# Editing a nanobody against a ChsH2 OB-fold protein

The target was the ChsH2 C-terminal OB-fold domain-containing protein from Leptospiraceae.

Target sequence: MNTSGELGRTIPAVKCKDCGTPHPKGIAACPACGSMNLEDYEARGTGAIYTYSVNTFVPMGKHKARAPYCMAVVETDDKMRITAIVEMPDANTAKIGDKVQFKAYEDKLTPIFERV

Starting nanobody, numbered sequentially along the chain: QVQLVESGGGSVQAGGSLRLSCAASGYTSAISITGWFRQAPGKEREGVAALRRSDGSTYYADSVKGRFTVSLDNAKNTVYLQMNSLKPEDTALYYCAAGFYDYYFFDPALLYQYWGQGTQVTVSA

Co-folded model of the target and the binder:
Amino acid sequence: MNTSGELGRTIPAVKCKDCGTPHPKGIAACPACGSMNLEDYEARGTGAIYTYSVNTFVPMGKHKARAPYCMAVVETDDKMRITAIVEMPDANTAKIGDKVQFKAYEDKLTPIFERV
Amino acid sequence: QVQLVESGGGSVQAGGSLRLSCAASGYTSAISITGWFRQAPGKEREGVAALRRSDGSTYYADSVKGRFTVSLDNAKNTVYLQMNSLKPEDTALYYCAAGFYDYYFFDPALLYQYWGQGTQVTVSA
């Protein structure tokens, strides 16, 4: 499942067999068309920040101690959109279009990218 | 492709209870997580509670833990937020949100792709 040892080249994901749209793991049905017909897919591990927020106060969840951190929708080079933590030295410097690469799934569920 | 409608907000005195409902329609089988958020005037929107659909796990902000309970009625595609022992600081516009992805990272609004219009909760001293 996790490809962190491959320098962030691919992301374990799924692709909808009916509409062809790639998606992160952890879904029961394709958000684009509603199909449950999903196959394993290795998505591109490089991309850019599509939109983001810097979370300075986080009242719940196991990641609240990480604040401040950047949560972003990343668009991979093969056009998968994935919501992830994007690691960078100062989360307040995040901007749309920052180039990123996949690092790992933390706890086998949370996608982590890093800014390059 | 998912619509969320909240209901059940209103005014109550401190110590009272309210139950919020979040009815979902559309591609509801794609929903992996439902969350409740709130925004008080002049404050940032904050996560309150969340429910993971796959295993029924629930998560709560520390400020509401022990007082609020989130639950799911699969037959009605409706998530509830039972709010007990309400305090004036619980006064806010409460939003239901739904996400496609099954992460253990429930706070940030970017995890959620669909949002309701919100329902007002007002707690008087």
């Amino acid at each position: 499942m996790n490809t962190s040892g491959e320098l962030g080249r691919t992301i374990p994901a799924v692709k909808c067999k009916d509409c062809g749209t790639p998606h992160p793991k952890g879904i029961a049905a394709c958000p684009a068309c509603g199909s449950m017909n999903l196959e394993d897919y290795e998505a591109r591990g490089t991309g850019a920040i599509y939109t983001y927020s810097v979370n300075t106060f986080v009242p719940m969840g196991k990641h609240k101690a990480r604040a401040p951190y950047c949560m972003a929708v990343v668009e991979t080079d093969d056009k998968m959109r994935i919501t992830a933590i994007v690691e960078m030295p100062d989360a307040n410097t995040a901007k749309i279009g920052d180039k990123v690469q996949f690092k790992a799934y933390e706890d086998k569920l949370t996608p982590i990218f890093e800014r390059v | 492709q998912v619509q969320l409608v909240e209901s059940g907000g209103g005014s109550v005195q401190a110590g009272g209870s309210l139950r919020l409902s979040c009815a979902a329609s559309g591609y509801t089988s794609a929903i992996s997580i439902t969350g409740w958020f709130r925004q008080a005037p002049g404050k940032e929107r904050e996560g309150v509670a969340a429910l993971r659909r796959s295993d029924g796990s629930t998560y709560y902000a520390d400020s509401v833990k022990g007082r609020f309970t989130v639950s799911l009625d699969n037959a009605k595609n409706t998530v509830y937020l039972q709010m007990n022992s309400l305090k004036p600081e619980d006064t806010a516009l409460y939003y239901c949100a739904a996400g496609f992805y099954d992460y253990y990272f429930f706070d940030p609004a970017l995890l959620y792709q669909y949002w309701g219009q919100g329902t007002q909760v007002t707690v008087s001293a």

All structures and binding outcomes here were computed predictions, with no measurements behind them.

## Tyr104Asp, Phe105Val and Asp107Glu

The first candidate changed the binder's CDR3 loop. Tyr104 had rested against target Lys62 and Leu109, and Phe105 against target His63, Met71, Ile85 and Thr110. Binder Asp107 had touched target Val58 and Met60, hydrogen-bonding to the latter's backbone.

The predicted gain was large, and this candidate became the baseline. Asp104 formed a salt bridge with target Lys62, while Val105 kept the His63 contact. The longer Glu107 lay against target Val58 and Pro59 and hydrogen-bonded to Tyr69. Charge pairing and extra reach may both have helped, but their contributions could not be separated.

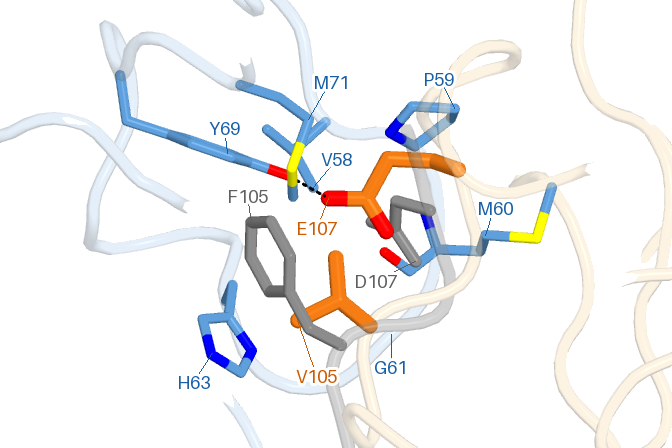
Asp107Glu and Phe105Val near target Pro59, His63 and Tyr69, with old side chains gray, new ones orange and target residues blue. In every panel, a dashed line is a polar contact in that particular model; the description keeps to bonds found in a majority of the models.

## Ala30Gly, Asp102Gly and Glu107Pro

In CDR1, Ala30 had touched target Ala29. In CDR3, Asp102 had grazed target Leu109, and Glu107 had supplied the bond to Tyr69.

The modelled interface deteriorated sharply, and the baseline stood. The nanobody sat in a different pose, with no edited residue in steady contact. Proline cannot replace glutamate's side-chain hydrogen bond, and together with a flexible glycine it may have reshaped CDR3.

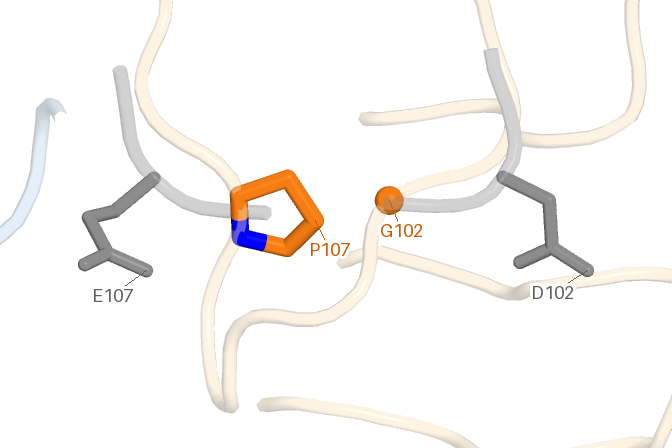
Glu107Pro and Asp102Gly, with the old binder overlaid on the new pose and no target residue near enough to draw.

## Gly99Thr and Asp102Asn

Both edits fell early in CDR3, where Gly99 had made no lasting contact and Asp102 had only brushed target Leu109.

This candidate was expected to be a much stronger binder, and both edits were carried forward. Thr99 still had no steady partner, and Asn102 lightly touched target Gly26 and Leu109. Nearby, binder Tyr103 gained packing on target Pro24 but lost a backbone hydrogen bond to Thr110, and binder Asp104 approached the target's like-charged Asp107. These contacts did not explain so large a gain; threonine may have stiffened the loop, or shedding a negative charge may have helped.

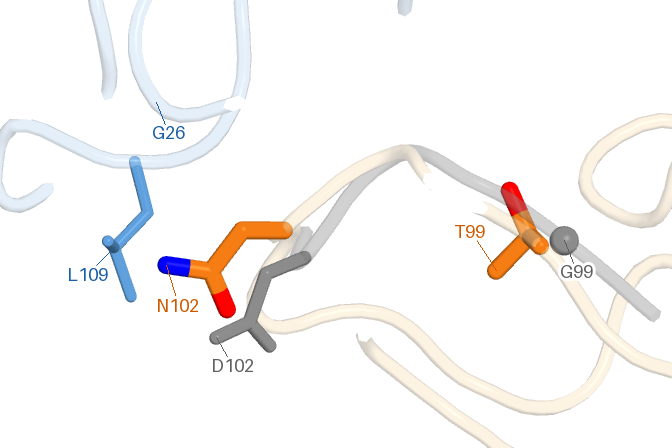
Asp102Asn and Gly99Thr, shown with target Gly26 and Leu109.

## Phe100Val, Val105Thr and Leu110Asn

These edits replaced hydrophobic CDR3 residues. Phe100 had covered target Ala29, Cys30 and Pro31, and Val105 had skimmed the surface around target Met71. Leu110 had nestled against target Tyr52, Met71, Ala72 and Val73.

A large predicted loss left the baseline unchanged. The nanobody could not be placed reliably, so no new contacts could be read. Shrinking one hydrophobic side chain and making the others polar plausibly removed too much nonpolar packing.

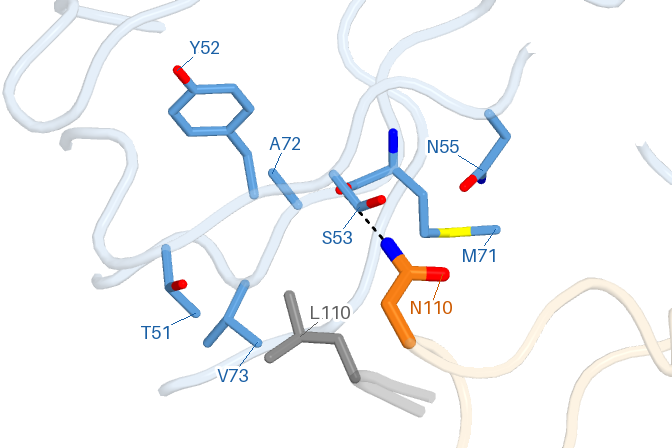
Leu110Asn beside target Tyr52, Met71, Ala72 and Val73.

## Tyr103Thr and Tyr114Ile

In CDR3, Tyr103 had contacted target Pro24, Thr83, Thr110 and Pro111 and hydrogen-bonded to the Thr83 backbone. Binder Tyr114 had bonded to the backbone of target Pro31.

The candidate was expected to be a weaker binder and was dropped. Thr103 found a hydrogen bond to target Thr110 but lost the ring's packing, and Ile114 made no stable contact. The new bond apparently could not repay what the tyrosines had provided.

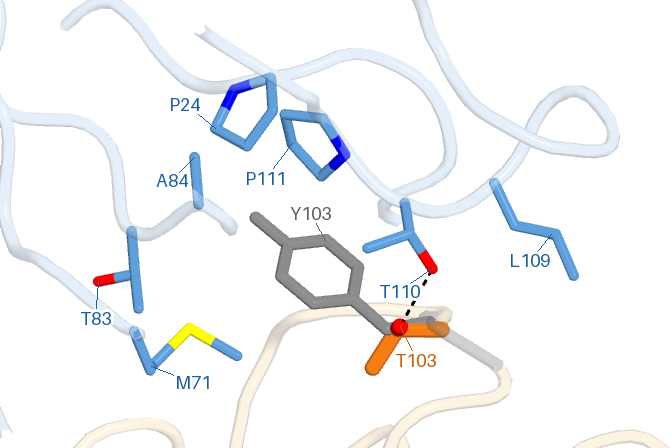
Tyr103Thr among target Pro24, Thr83, Thr110 and Pro111.

## Tyr103Ser, Leu110Gly and Leu111Phe

Within CDR3, Tyr103 had bridged target Pro24 and Thr83, Leu110 had occupied the target's Tyr52 patch, and Leu111 had just reached target Met71.

The result was a large predicted loss, and nothing was kept. No dependable binding pose emerged. Stripping the well-packed side chains at 103 and 110 was a likely cause, although the added phenylalanine could also have interfered.

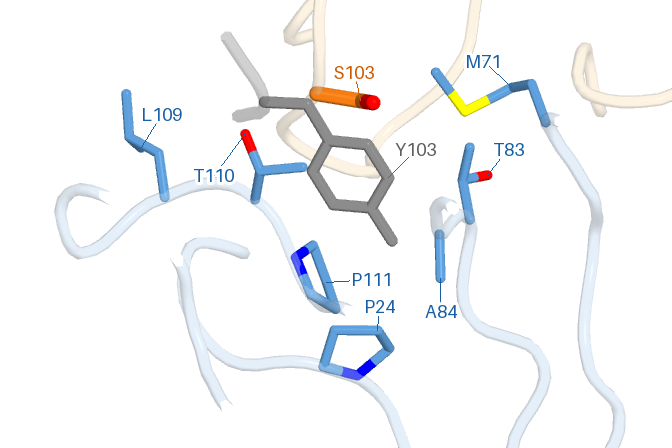
Tyr103Ser with target Pro24, Thr83, Thr110 and Pro111.

## Leu110Ser

This candidate changed only Leu110, the CDR3 residue lying on target strand residues Tyr52, Met71, Ala72 and Val73.

The modelled interface deteriorated, so leucine stayed. Serine made only glancing contact with target Ser53, Met71 and Thr83. A small polar side chain leaves a hydrophobic surface poorly covered, and this isolated edit suggested that the coverage mattered.

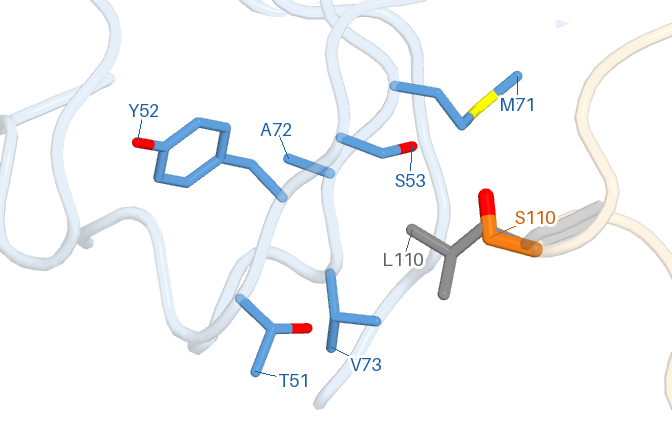
Leu110Ser facing target Tyr52, Ser53, Met71 and Val73.

## Ala30Gly

Here the only edit removed the methyl group of Ala30 in CDR1, a residue that had leaned on target Ala29.

The modelled interface improved, making this the new baseline. Gly30 scarcely touched target Ala29, binder Asp62 lost its salt bridge to target Lys64, and binder Tyr101 left target Ile27. The contacts did not explain the gain, though glycine may have let CDR1 relax. The same edit had earlier accompanied a large predicted loss, showing how a group can hide a useful member.

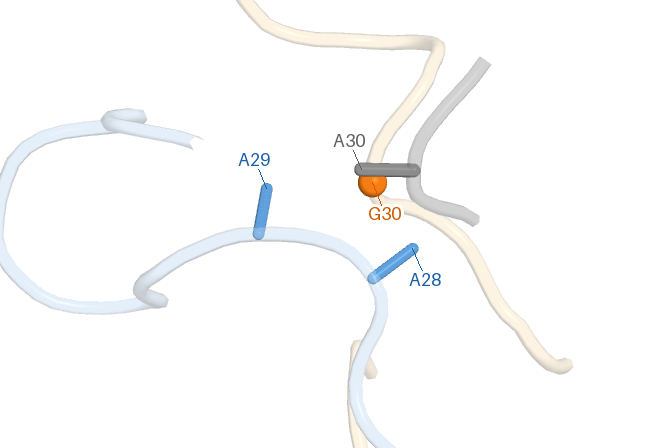
Ala30Gly next to target Ala28 and Ala29.

## Gly30Leu, Asn102Val and Glu107Phe

Gly30 in CDR1 had grazed target Ala29, and Asn102 in CDR3 had grazed target Gly26 and Leu109. Glu107 had packed against target Pro59 and Met60, hydrogen-bonding to Tyr69 and the Met60 backbone.

This candidate was expected to be a far weaker binder and was set aside. Leu30 and Val102 pressed more closely on their neighbours, but Phe107 retained only packing on target Met60. Added hydrophobic contact probably could not compensate for glutamate's hydrogen bonds, though the blame could have been shared.

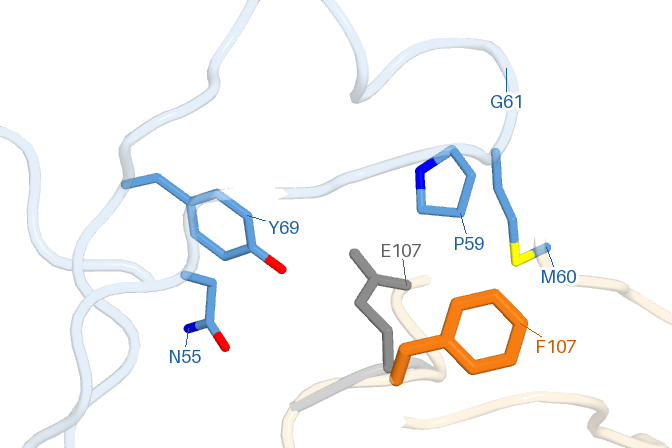
Glu107Phe near target Pro59, Met60 and Tyr69.

## Tyr59Phe and Asn102Val

Tyr59 in CDR2 had rested on target Met60, while Asn102 in CDR3 had sat loosely by target Gly26 and Leu109.

A predicted loss followed, and the baseline held. Phe59 still touched target Met60 and Val102 settled on target Gly26, but binder Leu110 lost target Ala72 and Val73. Either edit removed a polar group and might have shifted the fit at that hydrophobic patch.

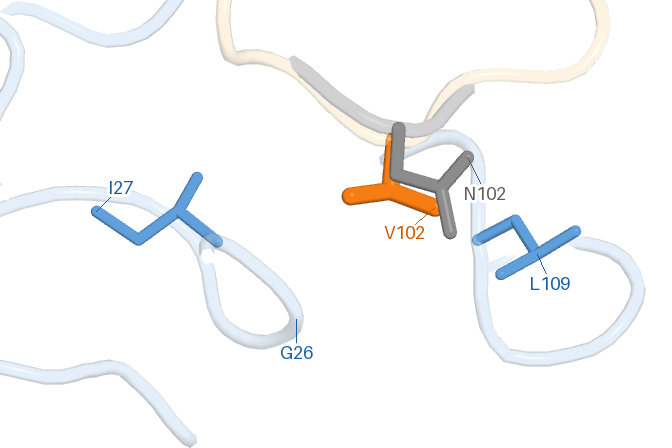
Asn102Val beside target Gly26, Ile27 and Leu109.

## Glu107Gln

This edit exchanged a carboxylate for a similarly sized amide in CDR3, where Glu107 had bonded to target Tyr69 and the Met60 backbone.

The modelled interface deteriorated greatly, so glutamate remained. Gln107 lay against target Phe57 and made neither bond. Length alone was evidently insufficient. A carboxylate accepts hydrogen bonds at both oxygens, which probably suited the target's tyrosine hydroxyl and backbone NH; glutamine turns one of those acceptors into a donor.

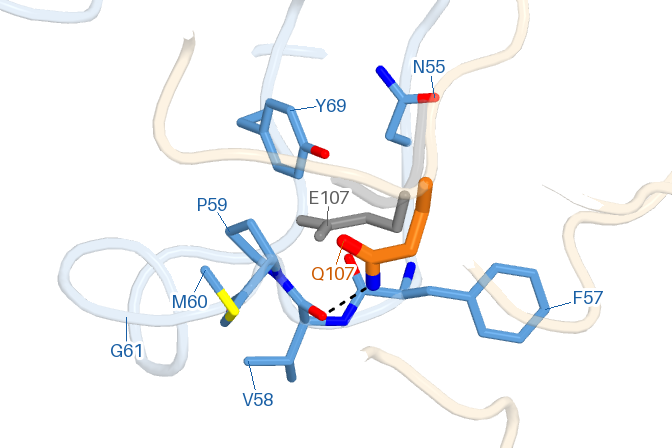
Glu107Gln with target Phe57, Pro59, Met60 and Tyr69.

## Phe106Gly

The candidate removed the ring of Phe106 in CDR3, which had lain against target Gly61.

The predicted loss was large, and the edit was discarded. Gly106 only brushed target Met60, and neighbouring Glu107 lost its bond to that residue's backbone. A target glycine leaves backbone exposed for a flat ring to cover, and phenylalanine may also have held Glu107 in position.

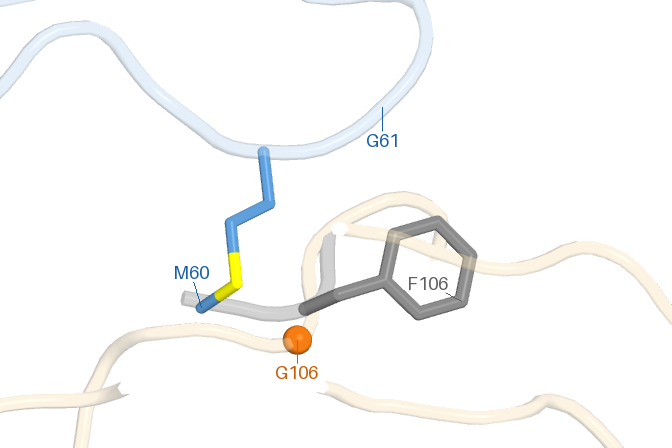
Phe106Gly alongside target Met60 and Gly61.

## Ser29Arg, Leu110Phe and Tyr114Trp

Ser29 in CDR1 had lightly touched target Ala28. In CDR3, Leu110 had covered the target's Tyr52 patch, and Tyr114 had bonded to the backbone of target Pro31.

Expected to be a much weaker binder, this candidate was not kept. Arg29 made only faint contacts, and Trp114 no steady ones. Phe110 retained target Met71, Ala72 and Val73 but traded Tyr52 for Ser53. The patch may have preferred leucine's shape, although losing the tyrosine's hydrogen bond was another plausible cause.

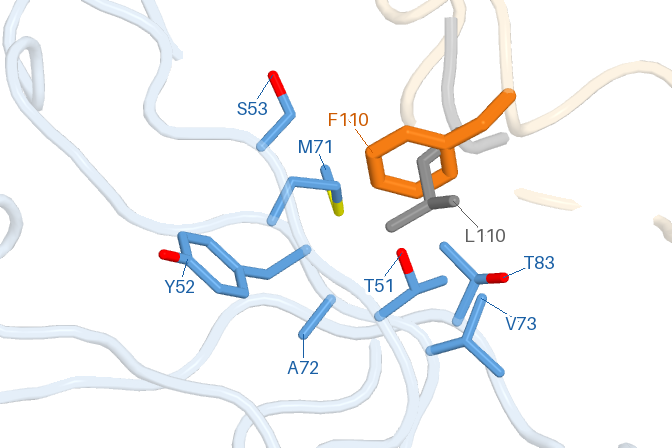
Leu110Phe among target Tyr52, Ser53, Met71 and Val73.

## Val105Phe and Pro108Phe

Both edits added rings to CDR3. In the baseline, Val105 had contacted target Met71 and Thr110, and Pro108 had contacted target Tyr69 and Met71.

The modelled interface deteriorated markedly, and the baseline stayed. Phe105 spread onto target His63, Thr83, Ile85 and their neighbours, while Phe108 kept only Met71. Elsewhere, binder Tyr27, Glu46 and Tyr59 lost their packing on target Cys33, Phe57 and Met60, respectively. Extra bulk in the middle may have lifted the edges of the interface.

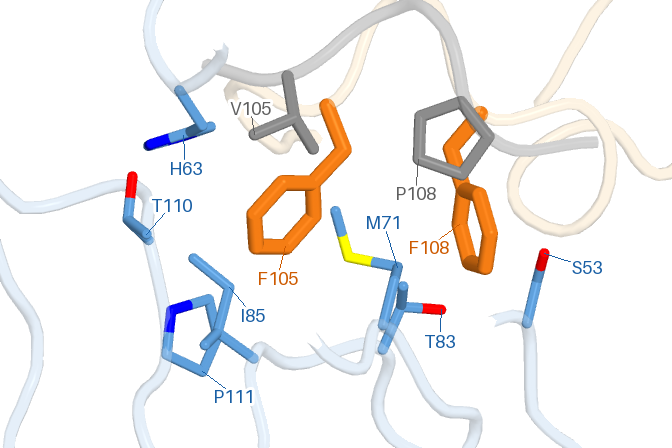
Val105Phe and Pro108Phe near target His63, Met71, Thr83 and Ile85.

## Val105Phe, Glu107Asn and Gln113His

Along CDR3, Val105 had touched target Met71 and Thr110, Glu107 had bonded to target Met60 and Tyr69, and Gln113 had rested on target Pro31.

These edits brought a large predicted loss and were dropped. Phe105 again packed broadly, Asn107 stayed on target Pro59 and Met60 without the hydrogen bonds, and His113 had no lasting contact. The shorter, neutral residue at 107 was a reasonable suspect given Glu107Gln, but it was not tested alone.

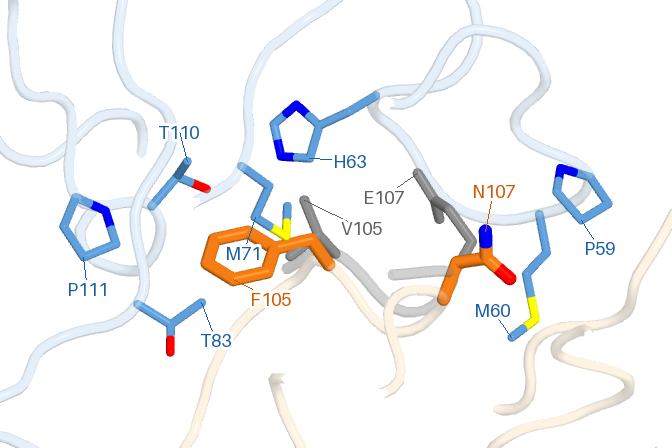
Val105Phe and Glu107Asn with target Pro59, Met60, His63 and Met71.

## Asn102Asp, Pro108Phe and Gln113His

Before these CDR3 edits, Asn102 had skimmed target Gly26 and Leu109, Pro108 had sat on target Tyr69 and Met71, and Gln113 had met target Pro31.

The candidate was expected to be a far weaker binder, leaving the baseline in place. Asp102 grazed target Leu109 and His113 kept the Pro31 contact. Phe108 reached target Ala72 and Thr83 but left Tyr69, and binder Tyr27, Glu46 and Tyr59 again lost their earlier partners. Replacing compact, rigid proline may have altered how the loop sat.

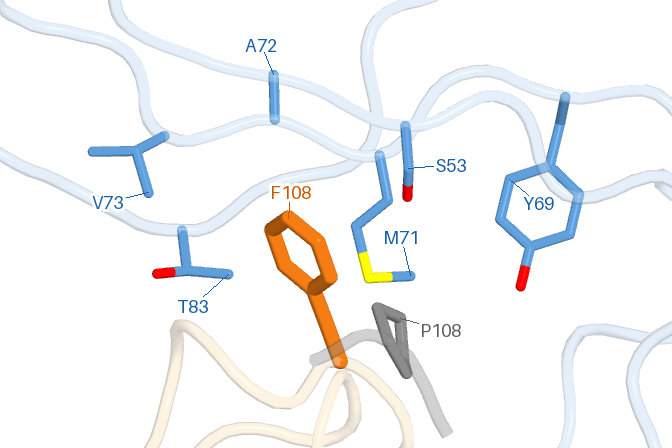
Pro108Phe beside target Tyr69, Met71, Ala72 and Thr83.

## Tyr103Glu

This edit put an acid in place of CDR3's Tyr103, which had packed among target Pro24, Thr83, Thr110 and Pro111 and bonded to the Thr83 backbone.

With a large predicted loss, the edit was rejected. Glu103 still touched the target prolines but lost the threonine contacts and the hydrogen bond. As the threonine and serine variants had suggested, this site probably suited a broad ring with a hydroxyl at its far end.

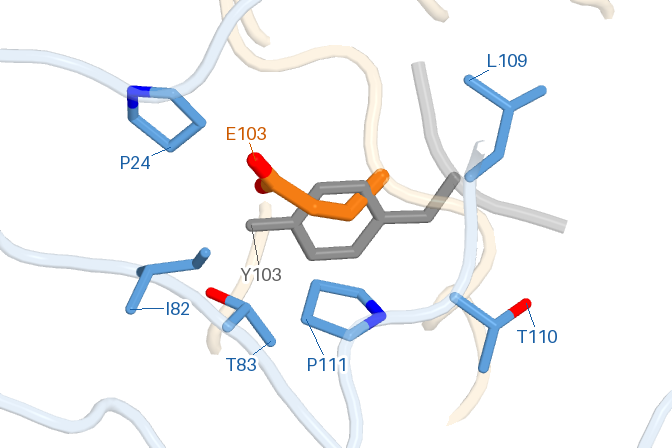
Tyr103Glu among target Pro24, Thr83, Thr110 and Pro111.

## Tyr59Ile

A branched side chain replaced Tyr59, the CDR2 residue that had lain against target Met60.

The modelled interface deteriorated severely, and tyrosine stayed. Ile59 touched target Met60 and Gly61, and framework Asp62 gained bonds to target Pro59 and Lys64. However, binder Phe106 lost target Gly61, and Glu107 lost target Pro59. The target loop may have settled against the framework at the expense of more useful CDR3 contacts.

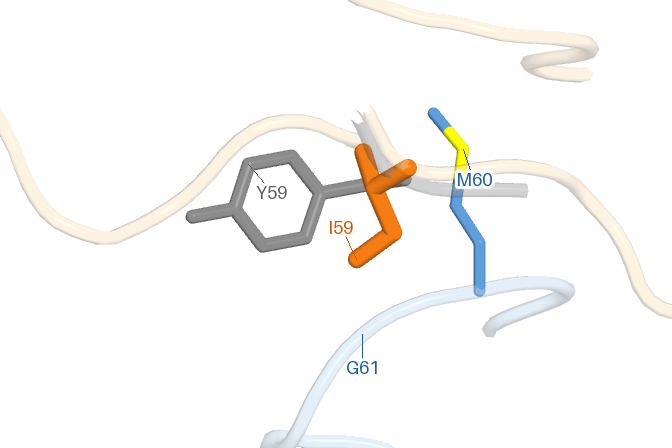
Tyr59Ile next to target Met60 and Gly61.

## Ala30Gly, Gly99Thr, Asp102Asn, Tyr104Asp, Phe105Val and Asp107Glu together

The best design was the baseline established by the lone Ala30Gly edit. It carried these six edits, had a confidently modelled interface, and was expected to be a much stronger binder than the starting nanobody.

Final sequence: QVQLVESGGGSVQAGGSLRLSCAASGYTSGISITGWFRQAPGKEREGVAALRRSDGSTYYADSVKGRFTVSLDNAKNTVYLQMNSLKPEDTALYYCAATFYNYDVFEPALLYQYWGQGTQVTVSA

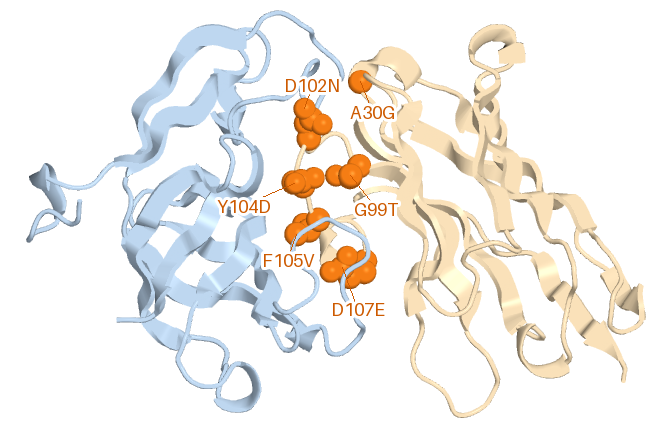
The whole final complex, with the target pale blue, the binder pale orange and side chains that differ from the start as orange spheres.

## What this target wants from a binder

The predictions favored an interface carried mainly by CDR3, and single edits gave the clearest evidence. Binder position 103 suited tyrosine, packing by target Pro24 and Pro111 while bonding to the Thr83 backbone. Position 106 suited phenylalanine over target Gly61, and 107 suited glutamate bonding to target Tyr69 and the Met60 backbone. Position 110 suited leucine on the target's hydrophobic strand surface. In CDR2, tyrosine was preferred at 59, against target Met60.

Glycine was favored over alanine at binder position 30. Support for Thr99, Asn102, Asp104 and Val105, and for retaining Phe100, Pro108 and Tyr114, came only from grouped edits and was less certain.

The predictions disfavored neutral replacements at 107, loss of the rings at 59, 103 or 106, and small or polar residues at 110. Candidates that introduced phenylalanine at 105, 108 or 110 also fared poorly, always alongside other edits. Extra local packing repeatedly failed to yield a predicted gain when established hydrogen bonds or contacts elsewhere were lost.